Biochemist: The target is a helix-turn-helix domain containing protein from an uncultured Caudovirales phage.

Target sequence: MSSRTIRTSGFCPSDMKSNDILKQLWAIKSRAAEPVPKGYKSREDWAKEWGIHLSTARMWLMEMERAGKMKSVRLRFFDGRRIQMKYFYG

Starting nanobody: QVQLQESGGGLVQAGGSLRLSCAASGNTDSILGYGWYRQAPGKEREFVAGILSDIIPYADSVKGRFTISRDNAKNTVYLQMNSLKPEDTAVYYCAALLTETMSLYWGQGTQVTVSS

In silico complex, binder last:
Amino acid sequence: MSSRTIRTSGFCPSDMKSNDILKQLWAIKSRAAEPVPKGYKSREDWAKEWGIHLSTARMWLMEMERAGKMKSVRLRFFDGRRIQMKYFYG
Amino acid sequence: QVQLQESGGGLVQAGGSLRLSCAASGNTDSILGYGWYRQAPGKEREFVAGILSDIIPYADSVKGRFTISRDNAKNTVYLQMNSLKPEDTAVYYCAALLTETMSLYWGQGTQVTVSS
Repeated sequence: MSSRTIRTSGFCPSDMKSNDILKQLWAIKSRAAEPVPKGYKSREDWAKEWGIHLSTARMWLMEMERAGKMKSVRLRFFDGRRIQMKYFYG
Repeated sequence: QVQLQESGGGLVQAGGSLRLSCAASGNTDSILGYGWYRQAPGKEREFVAGILSDIIPYADSVKGRFTISRDNAKNTVYLQMNSLKPEDTAVYYCAALLTETMSLYWGQGTQVTVSS
């Protein structure tokens, strides 16, 4: 990995490396996000897999978690704009 | 390991009733819940009714007309369909939610045709 610092003295405008600056910002945002564990899906993805409305999926996921058949995790998730807390089930 | 056998479909006049059955066999201990789905020609398969523990959702289009129930001793789920309309015409599929995969296992389907 480049040991390039994010100090402003390392970002020279004449360097013409705007792609590098955007990569660094993206990497910072991505490192704050947590990876989704294998087999875990959002409520929306489970609804799509089961072919049911989101409200039905929410109720079924909650019941399966209460019964010990599924677990949930709350993660810092990057949705393409910002990081937000989101539940995933598996 | 799990097998689903639907029955009870057929031709019925508008306003009539049918009762669908879905008998599960094999490794039925793996079944967390059941659903009925339907697919009309040229349309996507849609959810009709489900039963998982005491959570029994219905599609808005069938509320008040259809009732899902189960007999755990017989490993059978039923769909009582009353006040049938021509728009209820579809192939009806039973599905079982399996604990091992958290995915649906599908039956073969049974045709329901409602004539006006």

Structural biologist: However plausible they sound, these structures and binding effects are computed, not measured.

Biochemist: What does threonine in place of the binder's Ser53 do?

Structural biologist: Predicted binding is weaker, so the starting nanobody remains the current lead. Threonine adds a methyl group to this CDR2 side chain, but neither version can be placed reliably on the target, so contacts offer no explanation.

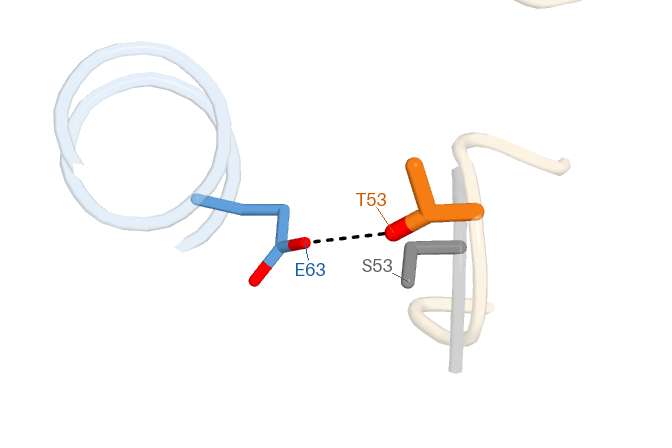
Threonine (orange, new) in place of the binder's Ser53 (gray, old), with the target's Glu63 in blue. Dashes in these pictures mark polar contacts in a single prediction; the discussion ignores those that don't recur across predictions.

Biochemist: And asparagine in place of Ser103, in CDR3?

Structural biologist: That is predicted to be deleterious, and serine stays. A hydroxyl gives way to an amide, but the binding arrangement is still too uncertain to say why that matters.

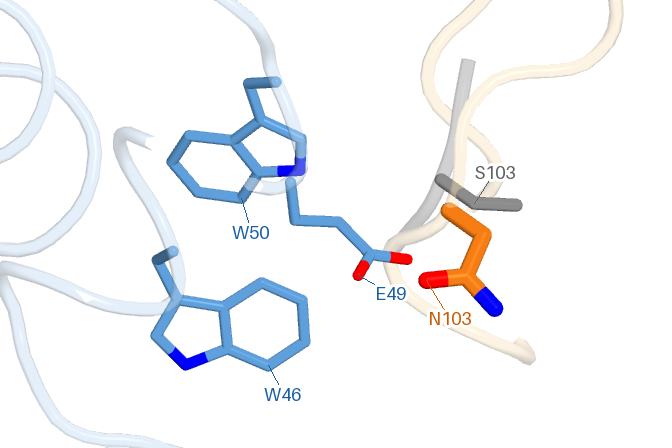
Asparagine in place of the binder's Ser103, with target residues Trp46, Glu49 and Trp50.

Biochemist: What about glutamine in place of the binder's Ser53?

Structural biologist: Predicted affinity decreases, so the current lead is unchanged. With this longer polar side chain, the nanobody still has no dependable placement to interpret.

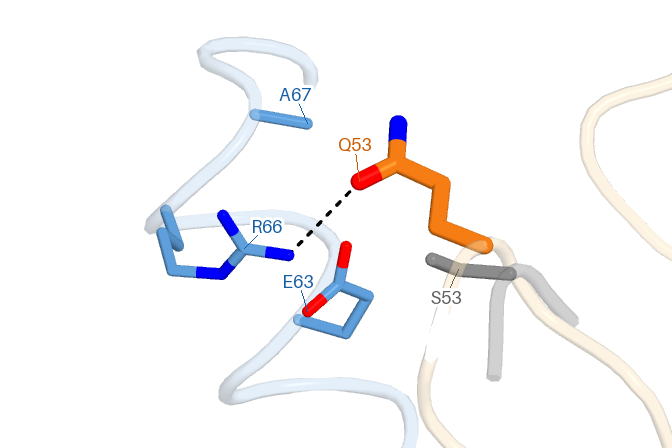
Glutamine in place of the binder's Ser53, with target residues Glu63, Arg66 and Ala67.

Biochemist: How does serine in place of Asp54, in CDR2, fare?

Structural biologist: It brings a large predicted gain and becomes the current lead. The nanobody now adopts a well-defined position, although Ser54 itself makes no consistent contact with the target. Removing a negative charge may ease repulsion between this loop and the target's Glu63, but that is an inference.

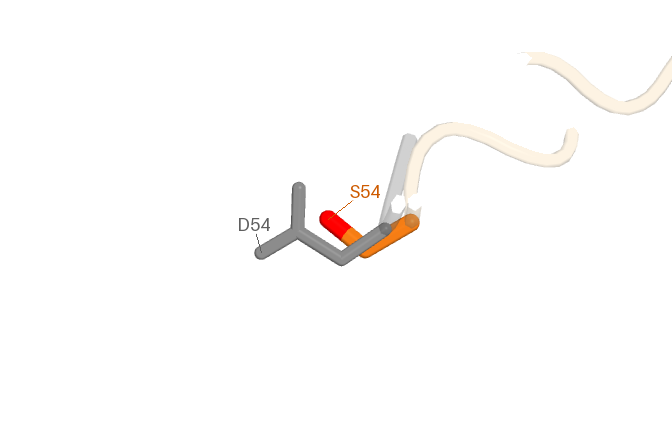
Serine in place of the binder's Asp54, with no target residue near enough to be drawn.

Biochemist: What happens with lysine in place of Gly50 in CDR2, plus isoleucine in place of Leu97 and proline in place of Leu104 in CDR3?

Structural biologist: That design is far less likely to bind, by the model, and is dropped. In the current lead, Gly50 grazes the target's Trp60, Leu97 rests against its Trp50 and Met64, and Leu104 also meets that Trp50. After the replacements, no reliable arrangement remains. Lysine could crowd the interface, isoleucine alter the fit, or proline distort the loop; their effects cannot be separated.

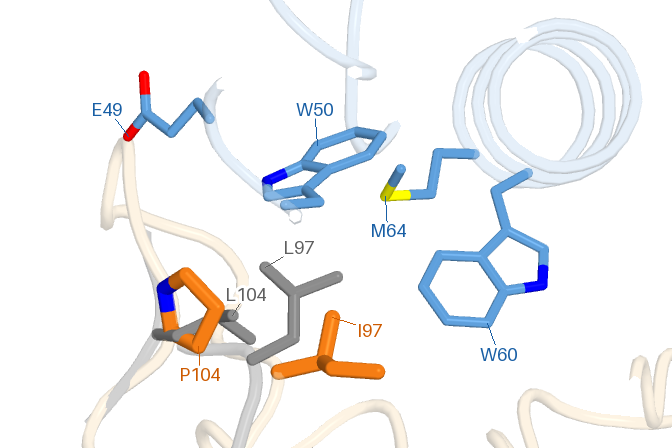
Isoleucine and proline in place of the binder's Leu97 and Leu104, laid onto the earlier design's pose, with target residues Glu49, Trp50, Trp60 and Met64.

Biochemist: And tryptophan in place of Leu52 in CDR2, with glutamine in place of Thr99 and phenylalanine in place of Met102 in CDR3?

Structural biologist: Predicted affinity increases, making this the current lead. Leu52 nestles against the target's Trp60, Glu63 and Met64, whereas tryptophan only brushes Trp60. Either residue at 99 just reaches the target's Lys69. Phe102 keeps methionine's contacts with the target's Trp46, Met64, Lys69 and Met70, and its backbone hydrogen bond to Trp50. The binder's framework Tyr37 also gains packing against that tryptophan. This design alone cannot show which replacement helps.

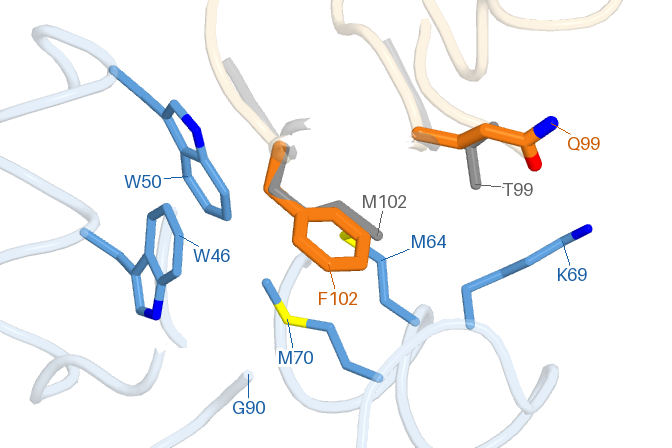
Phenylalanine and glutamine in place of the binder's Met102 and Thr99, with target residues including Trp46, Trp50, Lys69 and Met70.

Biochemist: What of phenylalanine in place of Leu32, in CDR1?

Structural biologist: It is a predicted loss, so leucine stays. Both side chains lie against the target's Lys69, but the binder's Ser53 loses its packing against the target's Glu63. Perhaps the bulkier ring shifts the neighboring loop.

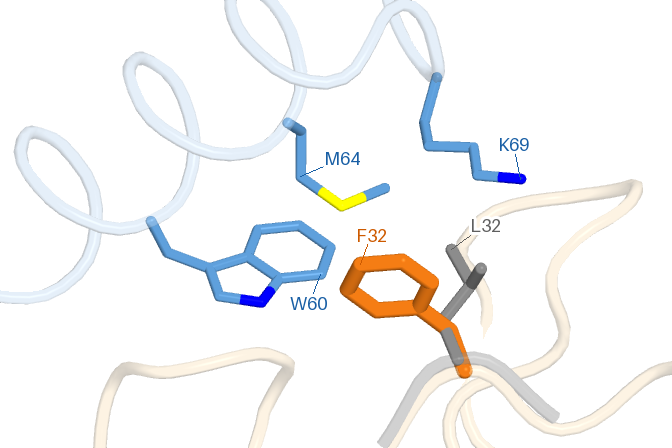
Phenylalanine in place of the binder's Leu32, with target residues Trp60, Met64 and Lys69.

Biochemist: What about leucine back in place of the binder's Trp52?

Structural biologist: Predicted binding is stronger, and this becomes the current lead, retaining Ser54, Gln99 and Phe102. Where tryptophan only skims the target's Trp60, leucine again fits against Trp60, Glu63 and Met64, suggesting that the smaller, aliphatic shape suits this spot. Meanwhile, the binder's Phe102 trades contact with the target's Met64 for Gly90.

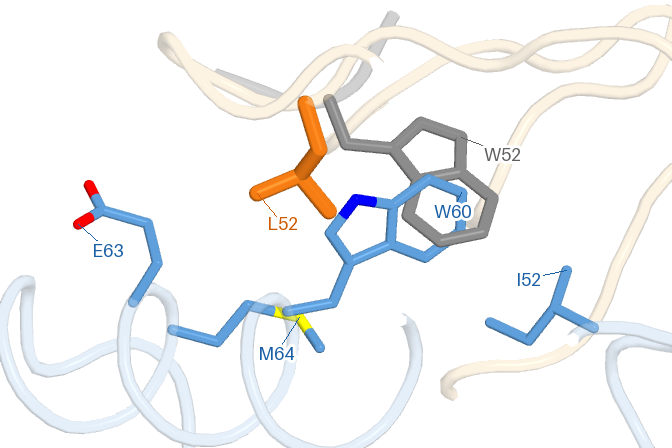
Leucine in place of the binder's Trp52, with target residues Ile52, Trp60, Glu63 and Met64.

Biochemist: And methionine back in place of the binder's Phe102?

Structural biologist: Predicted affinity falls, so phenylalanine is kept. Both contact the target's Trp46, Lys69 and Met70 and make the backbone hydrogen bond to Trp50. Methionine reaches the target's Met64 instead of Gly90, and the binder's Tyr37 picks up the target's Gly51. This comparison isolates position 102, where a rigid aromatic ring probably fills the largely hydrophobic site better than a flexible chain.

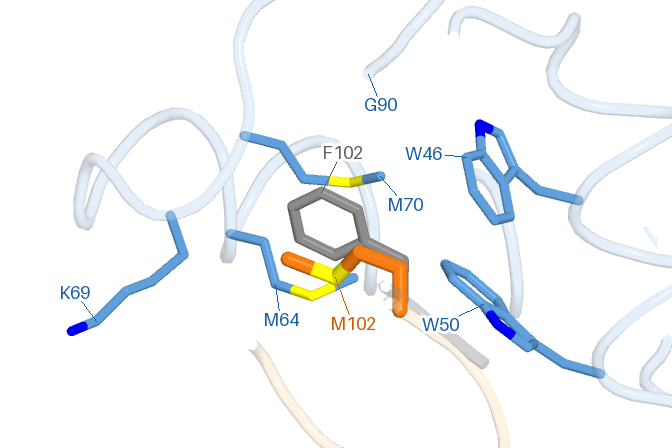
Methionine in place of the binder's Phe102, with target residues including Trp46, Met64, Lys69, Met70 and Gly90.

Biochemist: Suppose the binder has leucine in place of Ile55, serine in place of Thr101 and aspartate in place of Ser103?

Structural biologist: Together they are predicted to be deleterious, and none is kept. In CDR2, Leu55 preserves isoleucine's contacts with the target's Met59, Trp60 and Glu63. In CDR3, position 101 still grazes the target's Trp46. Ser103 lightly touches the target's Glu49, and aspartate puts a like charge beside it. That repulsion may outweigh the packing gained by the binder's Tyr37, Phe47 and Phe102, though no design tests it alone.

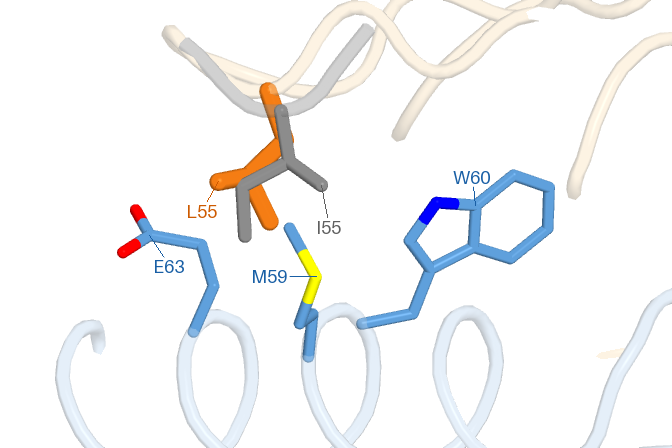
Leucine in place of the binder's Ile55, with target residues Met59, Trp60 and Glu63.

Biochemist: How about serine in place of the binder's Gln99?

Structural biologist: It is predicted to be neutral, and the current lead stands. Glutamine's glancing contact with the target's Lys69 disappears, so it seems to contribute little.

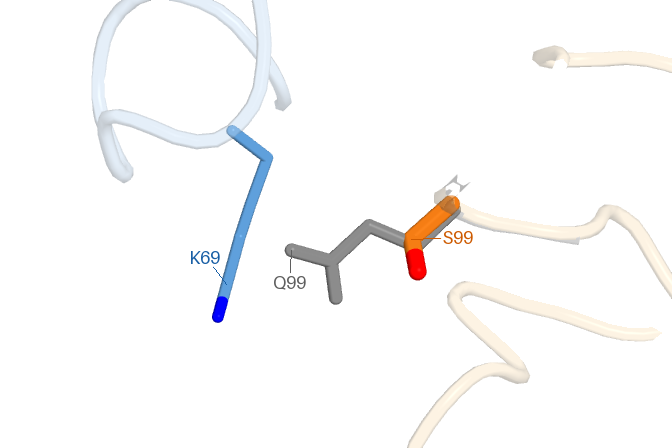
Serine in place of the binder's Gln99, with the target's Lys69.

Biochemist: And glycine in place of the binder's Ser53?

Structural biologist: Predicted affinity is about the same, so serine stays. Serine sits against the target's Glu63 and hydrogen-bonds to it, while glycine hardly reaches it. Either that bond is worth little, or new contacts compensate: the binder's Phe47 and Phe102 now meet the target's Trp60 and Met64, respectively.

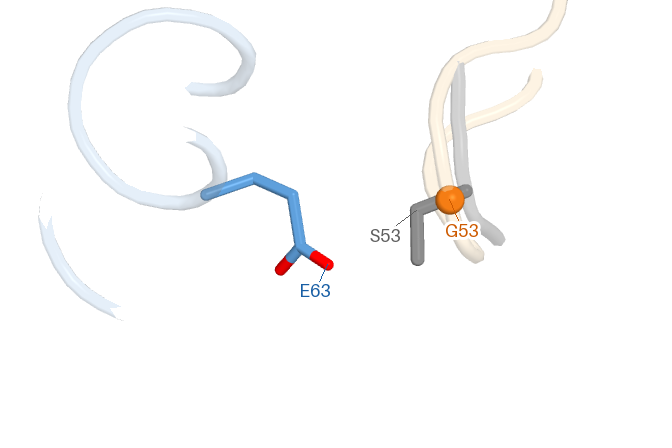
Glycine in place of the binder's Ser53, with the target's Glu63.

Biochemist: What if the binder has isoleucine in place of Leu32, serine in place of Ile55 and valine in place of Leu97?

Structural biologist: Predicted binding is far weaker, and the design is set aside. Ile32 keeps the target's Lys69 and adds Met64. But Ser55 exchanges packing against the target's Met59, Trp60 and Glu63 for a hydrogen bond to Trp60, and Val97 loses the target's Trp50 and Met64, merely brushing Trp60. The target's Glu63 also loses its packing with the binder's Leu52 and Ser53, and hydrogen-bonds to Ser54 instead of Ser53. Reduced hydrophobic coverage is a likely cause, though no single replacement can be blamed.

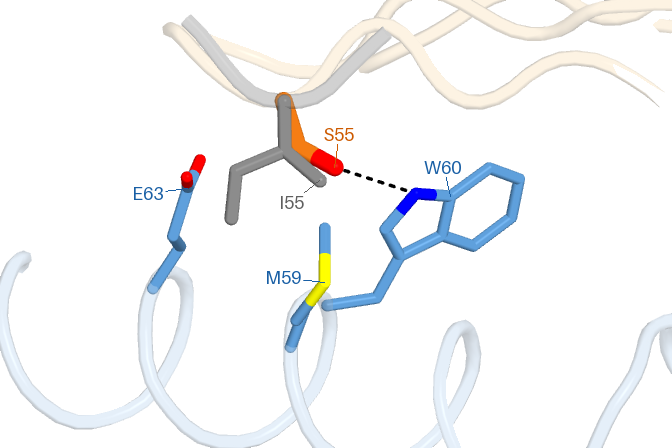
Serine in place of the binder's Ile55, with target residues Met59, Trp60 and Glu63.

Biochemist: What does tryptophan in place of the binder's Thr101 do?

Structural biologist: The design is about as likely to bind, by the model, and threonine stays. The big ring, like threonine, only skims the target's Trp46. The binder's Tyr37 and Phe47 gain contacts with the target's Gly51 and Trp60, without evident benefit.

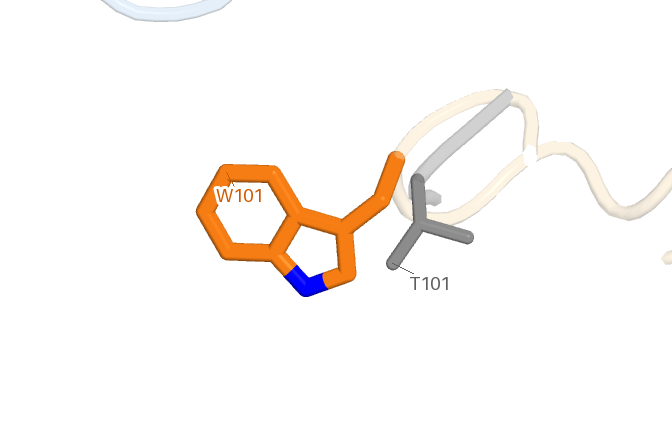
Tryptophan in place of the binder's Thr101, with no target residue near enough to be drawn.

Biochemist: And valine in place of the binder's Ile55?

Structural biologist: There is no clear predicted gain or loss, so isoleucine remains. Valine covers the same target residues, Met59, Trp60 and Glu63, while the binder's Phe47 and Phe102 add some packing. A slightly smaller hydrophobic side chain apparently suffices.

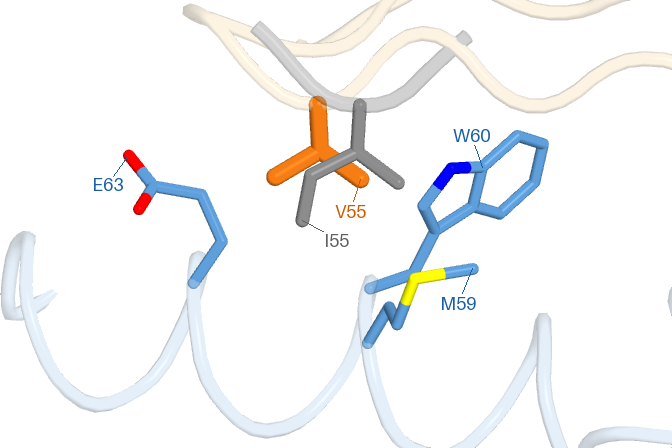
Valine in place of the binder's Ile55, with target residues Met59, Trp60 and Glu63.

Biochemist: How does asparagine in place of the binder's Ser53 fare?

Structural biologist: Predicted binding is essentially unchanged, and the current lead holds. The amide reproduces serine's hydrogen bond and packing with the target's Glu63, which may explain the tie. The binder's Phe102 also regains the target's Met64.

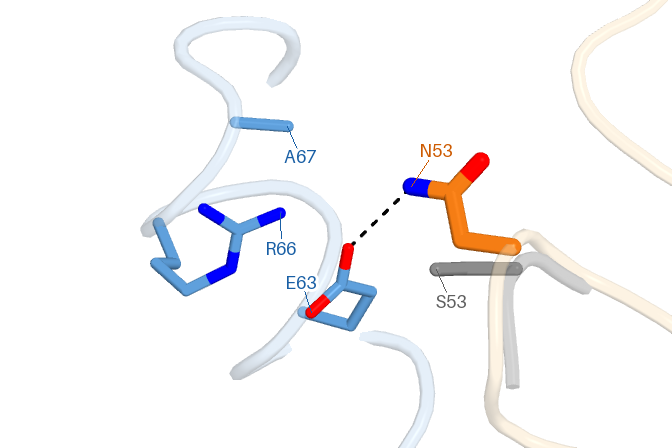
Asparagine in place of the binder's Ser53, with target residues Glu63, Arg66 and Ala67.

Biochemist: What about lysine in place of the binder's Leu104?

Structural biologist: Predicted affinity decreases, so leucine is retained. Lysine still lies against the target's Trp50 and adds a hydrogen bond to the backbone of its Glu49, while the binder's Ile55 gains a backbone hydrogen bond to the target's Trp60. Those contacts do not explain the loss; partly burying a charge may cost more than the bonds return.

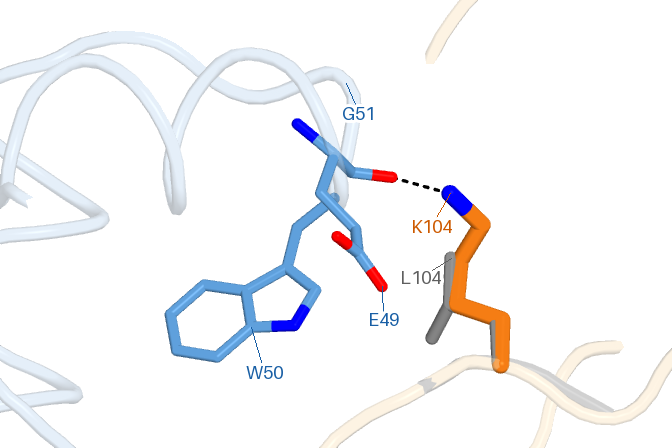
Lysine in place of the binder's Leu104, with target residues Glu49, Trp50 and Gly51.

Biochemist: Which design comes out best overall?

Structural biologist: The one with serine in place of Asp54, glutamine in place of Thr99 and phenylalanine in place of Met102. Its predicted binding is far stronger than the starting nanobody's, and its interface is modelled with confidence.

Final sequence: QVQLQESGGGLVQAGGSLRLSCAASGNTDSILGYGWYRQAPGKEREFVAGILSSIIPYADSVKGRFTISRDNAKNTVYLQMNSLKPEDTAVYYCAALLQETFSLYWGQGTQVTVSS

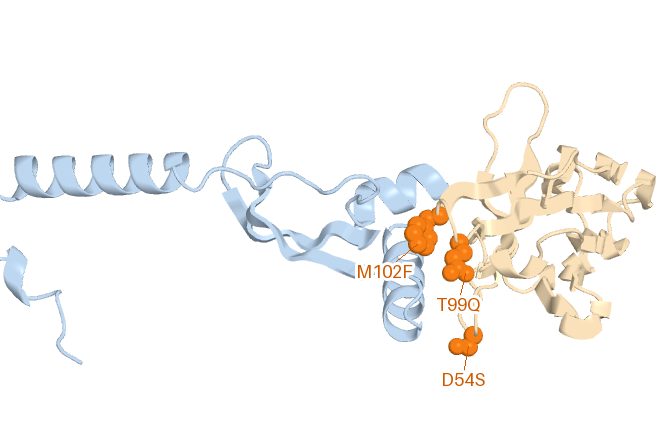
The whole final complex, with the target pale blue, the binder pale orange and the side chains that differ from the start as orange spheres.

Biochemist: So what does this target want from a binder?

Structural biologist: The predictions favor well-fitted hydrophobic side chains against its helices. In CDR2, that means leucine at 52 and isoleucine or valine at 55, covering the target's Trp60 alongside the binder's Pro57. In CDR3, it means leucines at 97 and 104 against the target's Trp50, and phenylalanine at 102 among the target's Trp46, Lys69 and Met70. The binder's Leu32, Tyr37 and Phe47 complete the interface.

They also favor serine over aspartate at binder position 54. With that in place, position 53 accepts serine, asparagine or glycine, and 99 and 101 tolerate the single replacements tried. They argue against aromatic bulk at 32 or 52, lysine at 104 and, more tentatively, shrinking 55 and 97 together or putting negative charge near the target's Glu49 and Glu63. Here, an added hydrogen bond appears to be a poor trade for a hydrophobic side chain that fits.